# Editing a minibinder against alkylmercury lyase

The target was an alkylmercury lyase from Mycobacteriaceae, or possibly one domain of it.

Target sequence: MTSPARYAHHWHMRVEIVYVEGCPNWREAGAHLGAAAAGLVDVEITYRRVATDDEAAALSFAGSPTILVDGIDAFDDAVPAMELACRLYQTDAGLMGLPTVTQLAEALRRRLPID

The site consisted mostly of loops, with a short helical stretch, and was engaged by a 71-residue minibinder.

Starting binder sequence: RRELDPAFFARLRDLYMSAILPDGRTGTLRPVRRLADGTVQLRLTDPDGREQDATLPFADDAEVRARFRPQ

Predicted structure:
């Protein structure tokens, strides 16, 4: 723990949406993420398209869309994907191709600094 | 609003996409039919052969055709 970061409260979260073109829900996942982050300060949201297995393997890709918070999948049970495939999320509305706003808000909250 | 031809949907049953389940295993999705609200009902088959419904919001039948073509 560094002293300047501790009392400066200089916190920055990078959230990356990793997606493939063939899975339709990455834009709506971005909208859900924006809503989930609305009460937070210094959240940067970016997009990364993957087109090859090698690109997916170089990232923490677990199916499209994958949500990385500071490089780590937002969901604790994520498994690295061997192929460029759509990811299904279990939600209160059933199996869906993207997480809910509530799920994302909880995931971001878990990554907030405790200090 | 073009409705998909039933013969088109029957042919699409041999054309499916892979999906990553919440437990990390791989299953398959195939289109079943267009619902009244405009969404497409999909059928997931998991590695154990169990089936359940899933949904993806497809804008139109052209998008369904594009996603489920053989490559």
């Amino acid at each position: 723990m560094t002293s300047p970061a501790r009392y400066a409260h200089h916190w920055h979260m990078r959230v990356e949406i990793v997606y493939v073109e063939g899975c339709p829900n990455w834009r709506e996942a971005g909208a859900h993420l924006g809503a989930a982050a609305a009460g937070l300060v210094d959240v940067e949201i970016t997009y990364r398209r993957v087109a090859t297995d090698d690109e997916a393997a170089a990232l923490s890709f677990a199916g499209s869309p994958t949500i990385l918070v500071d490089g780590i999948d937002a969901f604790d049970d994520a498994v690295p994907a061997m192929e460029l495939a759509c990811r299904l999320y279990q939600t209160d509305a059933g199996l869906m191709g993207l997480p809910t706003v509530t799920q994302l808000a909880e995931a971001l909250r878990r990554r907030l600094p405790i200090d | 609003r073009r409705e998909l031809d039933p013969a088109f949907f029957a042919r699409l049953r041999d054309l499916y996409m892979s999906a990553i389940l919440p437990d990390g295993r791989t299953g398959t999705l195939r289109p079943v039919r267009r619902l009244a609200d405009g969404t497409v009902q999909l059928r997931l088959t998991d590695p154990d052969g169990r089936e359940q419904d899933a949904t993806l919001p497809f804008a139109d039948d052209a998008e369904v055709r594009a996603r489920f073509r053989p490559q």

In the starting model, binder strand 1 formed backbone hydrogen bonds with target Cys86 and Leu88, and strand 4 did so with target Leu95. The binder's helix 2 lay against target Gly22 and Pro24.

All structures and effects on binding described here were computed, not measured in an experiment. Each mutant was made from the best design so far and compared with it, and edits were carried forward only where stated.

## I20T

Binder Ile20, in strand 1, touched target Ala81 and Ala85 and made the backbone bonds to Cys86 and Leu88. Against the target, the I20T mutant was predicted to perform far worse than the starting design. It could not be placed reliably. Threonine keeps a branched shape, so its polar hydroxyl was the likely problem.

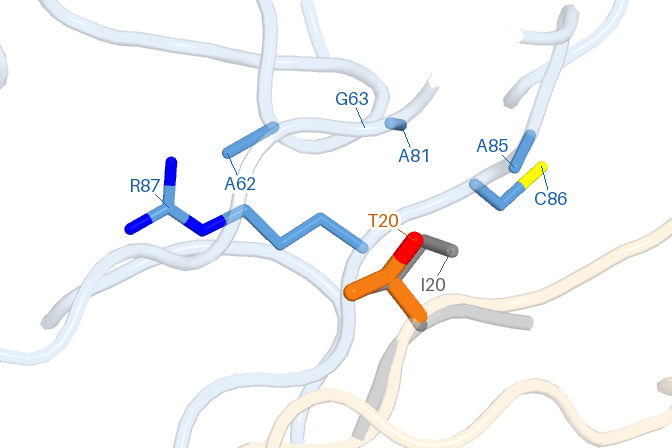
I20T with target Ala81, Ala85 and Cys86, showing the old side chain in gray, the new in orange and target residues in blue. In every panel, a dashed line is a polar contact in that particular model; only those that persist from model to model count as bonds in the text.

## I20M

The same isoleucine, beside target Ala81 and Ala85, became methionine. The predicted consequence was weakened binding. Met20 kept the backbone bonds and touched target Ala62, Ala81 and Arg87, but not Ala85. A flexible, unbranched chain may have supported the strand less well.

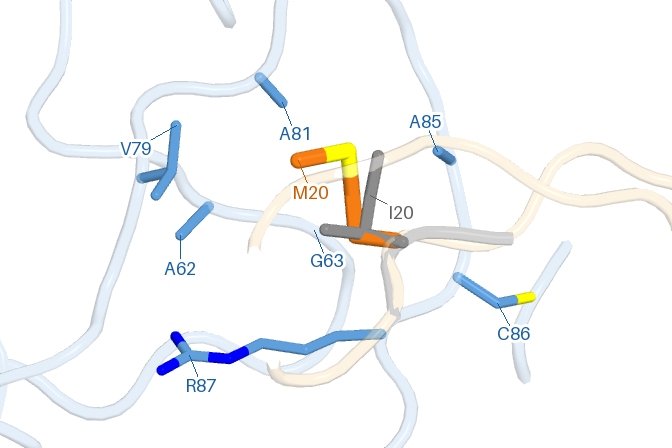
I20M with target Ala62, Ala81, Ala85 and Arg87.

## I20V

Valine shortened the binder side chain facing target Ala81 and Ala85 by one carbon. In summary, I20V was computed to be a roughly neutral change. Val20 lost those contacts but kept the backbone bonds, suggesting that a nonpolar, β-branched residue mattered more than reach.

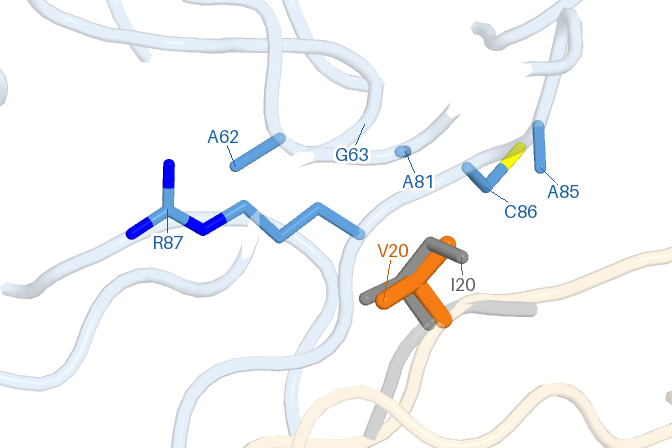
I20V with target Ala81, Ala85 and Cys86.

## A19Y

Binder Ala19, in strand 1, rested against target Leu88. Predicted binding after A19Y was weaker. No dependable arrangement of the complex emerged, perhaps because tyrosine needed more room than the closely paired backbones allowed.

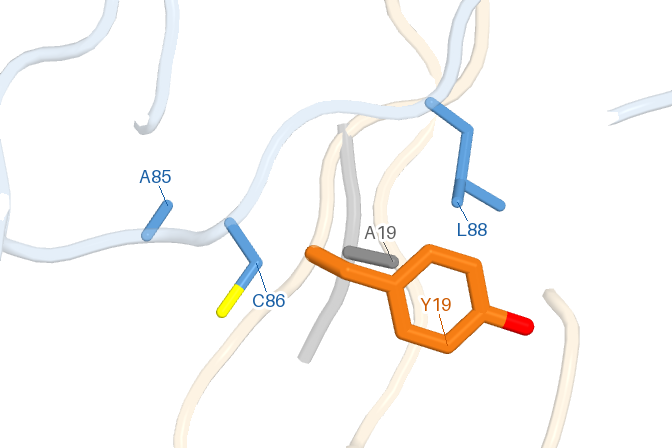
A19Y with target Ala85, Cys86 and Leu88.

## L44Y

Tyrosine replaced binder Leu44, which met target Leu88 from strand 3. Modelled affinity for the target worsened. The mutant's position was uncertain, but a larger ring with a polar tip may have fitted this hydrophobic cluster poorly.

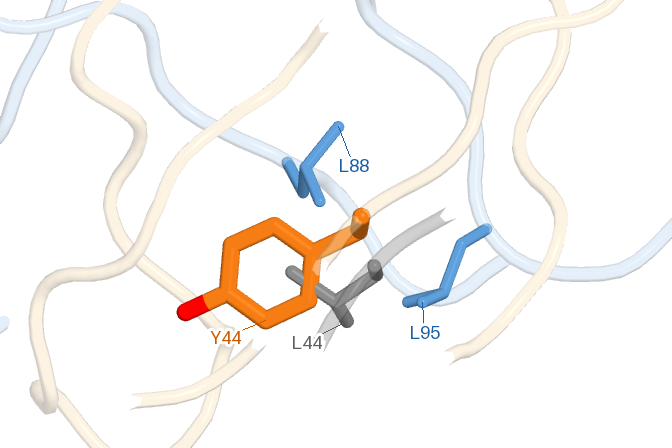
L44Y with target Leu88 and Leu95.

## L21E

Binder Leu21, in strand 1, only grazed target Leu88. The L21E mutant was predicted to perform about on par with the best design so far. The binder sat differently, and Glu21 found no consistent partner. The leucine's contact had probably contributed little.

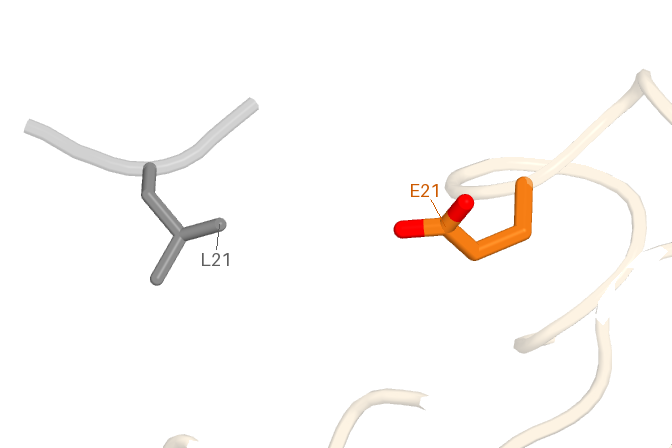
L21E, with the old binder laid onto the new pose and no target residue close enough to draw.

## P57L

Binder Pro57, in the loop after strand 4, lay against target Asn25. The computed consequence of P57L was strengthened binding, and the edit was carried forward. Leu57 touched target Asn25 and Glu28, and its backbone hydrogen-bonded to Asn25. Proline lacks an amide hydrogen and restricts the backbone, so its removal plausibly allowed that bond.

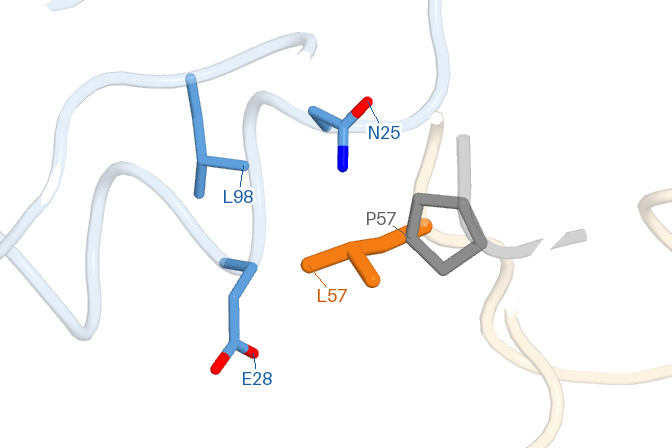
P57L with target Asn25, Glu28 and Leu98.

## L57Q

Glutamine replaced the binder's new Leu57, next to target Asn25 and Glu28. Overall, the prediction was an essentially neutral change. Gln57 kept the backbone bond to Asn25 without the packing, and binder Thr26 lost a hydrogen bond to target Glu83. This pointed to the backbone bond as the useful feature at position 57.

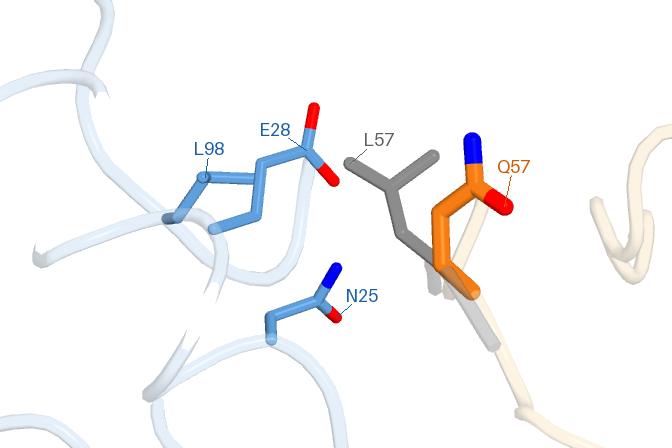
L57Q with target Asn25, Glu28 and Leu98.

## L56A

Binder Leu56, in strand 4, leaned on target Pro24. Binding after L56A was expected to be much weaker. Ala56 still reached Pro24, but binder Leu57 lost its packing against target Asn25, and binder Thr26 its bond to target Glu83. Hydrophobic bulk here probably helped seat the adjoining loop.

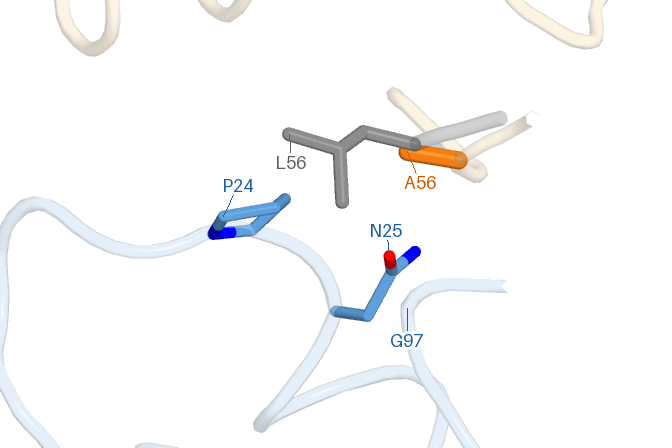
L56A with target Pro24, Asn25 and Gly97.

## R67P

Proline replaced binder Arg67 in helix 2, which touched target Gly22 and hydrogen-bonded to its backbone. Predicted affinity fell. Pro67 hardly reached Gly22, and the bond from binder Thr26 to target Glu83 disappeared. Proline cannot donate a hydrogen bond and may also have distorted the helix.

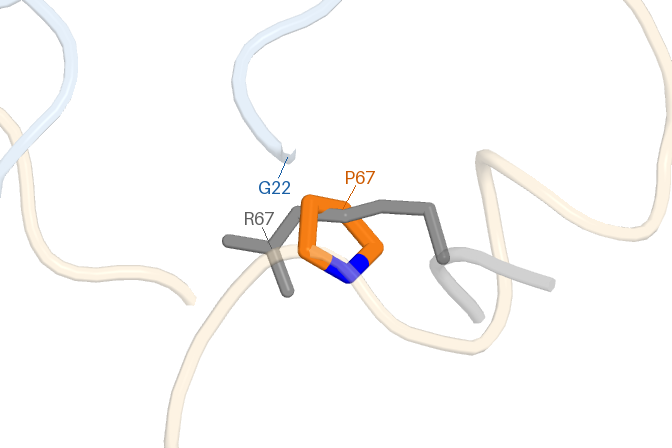
R67P with target Gly22, the old binder laid onto the new pose.

## P22D

Binder Pro22, a loop residue, nestled among target Leu88, Tyr89, Gln90 and Leu95. In the model, the P22D mutant performed worse than the best design so far. The binder shifted, and Asp22 made no lasting target contact. A carboxylate probably suited this largely nonpolar patch poorly.

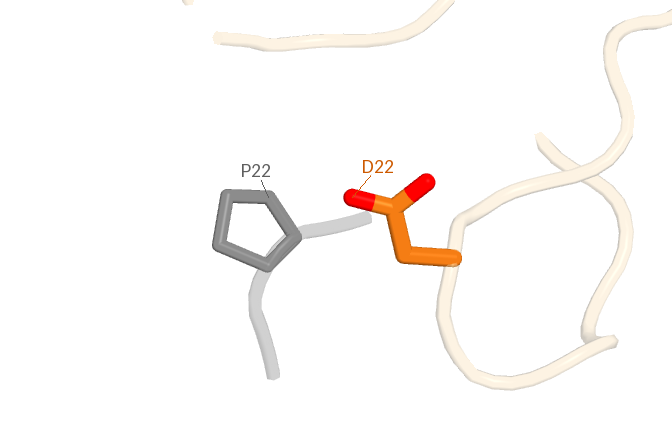
P22D, with the old binder laid onto the new pose and no target residue within drawing range.

## L29F

Binder Leu29, in strand 2, by now only brushed target Leu88. L29F resulted in weakened predicted binding. Phe29 made fuller contact with Leu88, so the contacts did not explain the loss.

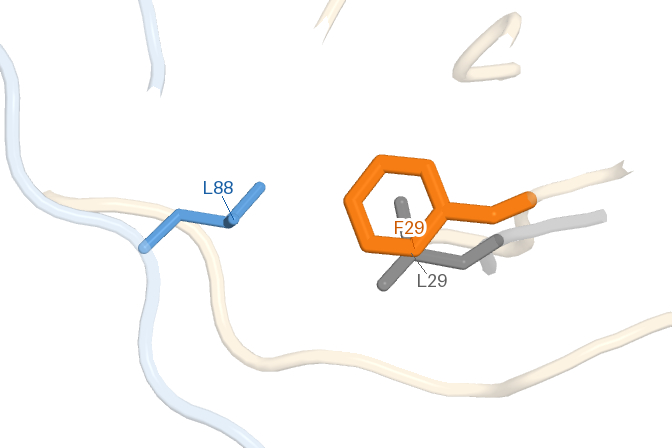
L29F with target Leu88.

## D23I

Binder Asp23, in a loop, made marginal contact with target Val79. D23I amounted to a large predicted setback. The mutant had no reliable placement. Since aspartate offered the target so little, it may instead have shaped the binder's own loop, as it often does in turns.

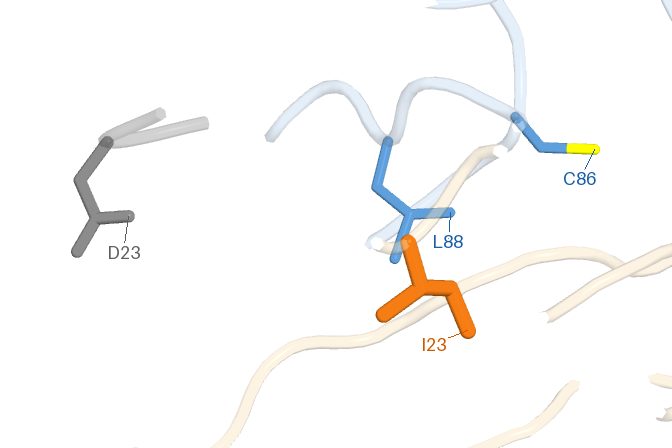
D23I laid onto the earlier design's pose, with target Cys86 and Leu88.

## L56F

Phenylalanine replaced binder Leu56, against target Pro24. Computed binding after L56F was stronger, and the edit was kept alongside P57L. Phe56 touched target Pro24, Asn25, Cys86, Leu88 and Gly97. Bridging these separate segments apparently outweighed the contacts lost between binder Pro22, Thr26 and Leu57 and target Tyr89, Glu83 and Asn25, respectively.

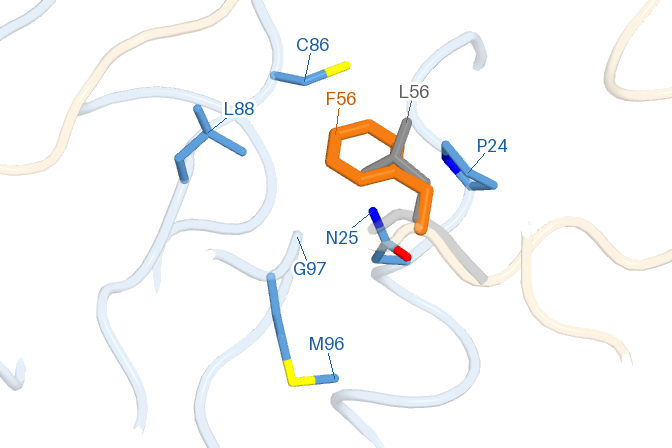
L56F with target Pro24, Asn25, Cys86, Leu88 and Gly97.

## Q52F

Phenylalanine replaced binder Gln52, which lay along target Leu95 from strand 4. Expected affinity worsened. Phe52 scarcely met Leu95, although binder Thr55 gained contact with target Met96. The rigid ring may have followed the surface less well than flexible glutamine.

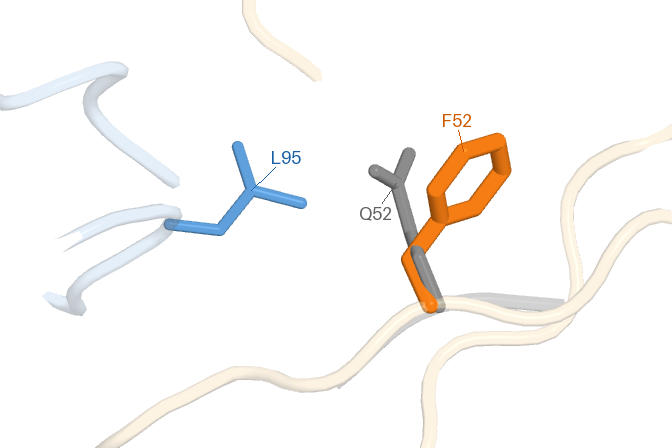
Q52F with target Leu95.

## A54F

Binder Ala54, also in strand 4, sat against target Leu95. The A54F mutant was predicted to perform far worse than the best design so far. Phe54 touched target Leu88 and Leu95, while binder Ser18 gained a hydrogen bond to target Glu83 and binder Arg67 a salt bridge to target Glu21. However, binder Thr55 lost its backbone bonds to target Leu95 and Gly97, and binder Phe56 left target Cys86. The ring probably wedged the backbones apart.

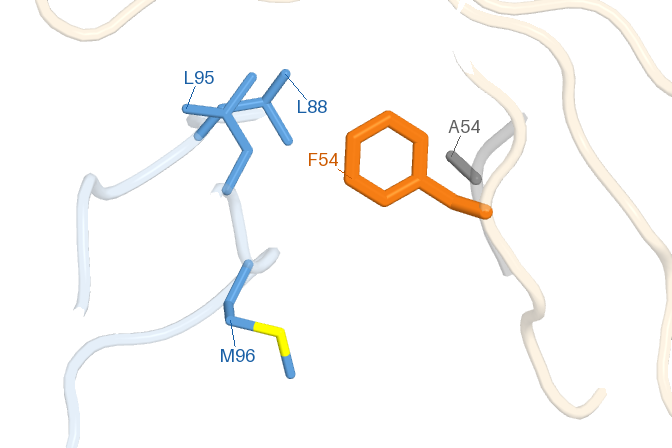
A54F with target Leu88, Leu95 and Met96, the old binder laid onto the new pose.

## D23Y

Tyrosine replaced binder Asp23, the loop residue that skimmed target Val79. The modelled consequence was greatly weakened binding. As with isoleucine, no trustworthy complex emerged, consistent with a loop that needed a small, polar or charged residue.

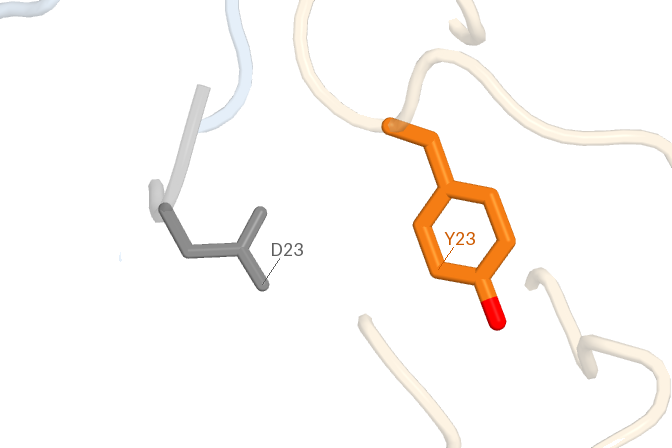
D23Y laid onto the earlier design's pose, with no target residue near enough to draw.

## E63Y

Binder Glu63, in helix 2, formed a salt bridge with target Arg27. On balance, E63Y was a computed setback. Tyr63 hydrogen-bonded to the backbone of target Glu21 and touched Pro24. Binder Leu29 and Leu57 gained contact with target Leu88 and Met96, respectively, while binder Phe56 lost Leu88. The gains seemingly could not repay that loss and the missing charge pair.

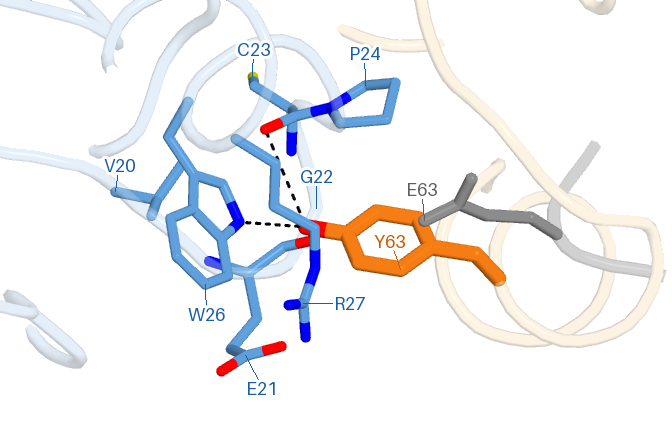
E63Y with target Glu21, Pro24 and Arg27.

## F9Y

Binder Phe9, in helix 1, had no persistent contact with the target. Predicted binding after F9Y was stronger, and the edit was kept. Tyr9 had no such contact either, so the interface did not explain the gain.

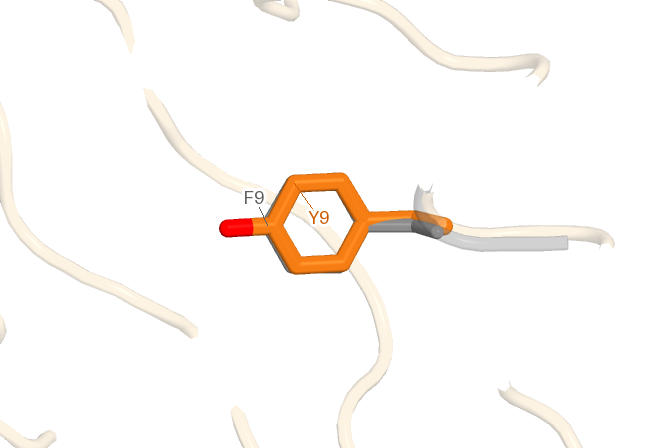
F9Y, with no target residue close enough to draw.

## F9Y, L56F and P57L together

The best design overall carried these three edits. Its predicted binding was far better than that of the start, and its interface was modelled with confidence.

Final binder sequence: RRELDPAFYARLRDLYMSAILPDGRTGTLRPVRRLADGTVQLRLTDPDGREQDATFLFADDAEVRARFRPQ

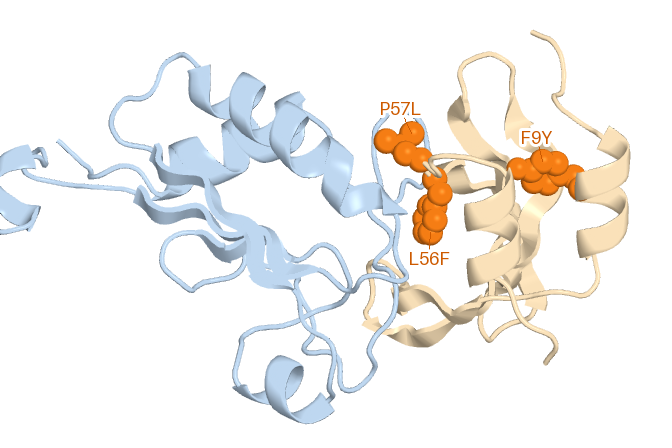
The final complex, with the target in pale blue, the binder in pale orange and side chains that differ from the start as orange spheres.

The predictions favored backbone pairing, from binder Ile20 to target Cys86 and Leu88 and from binder Thr55 to target Leu95 and Gly97. On the binder, they preferred isoleucine or valine at 20, an aromatic ring at 56, and a residue at 57 whose backbone could bond to target Asn25. They also favored keeping binder Pro22 against target Leu88 and Leu95, binder Glu63 paired with target Arg27, and binder Arg67 bonded to the target backbone at Glu21 and Gly22. Binder Asp23 and Tyr9 were preferred despite little or no target contact.

The binder edits to avoid, by the same predictions, were threonine or methionine at 20, aspartate at 22, bulky replacements at 23, alanine at 56, and aromatic rings at 19, 29, 44, 52 or 54, where the smaller existing side chains better suited target Leu88 and Leu95.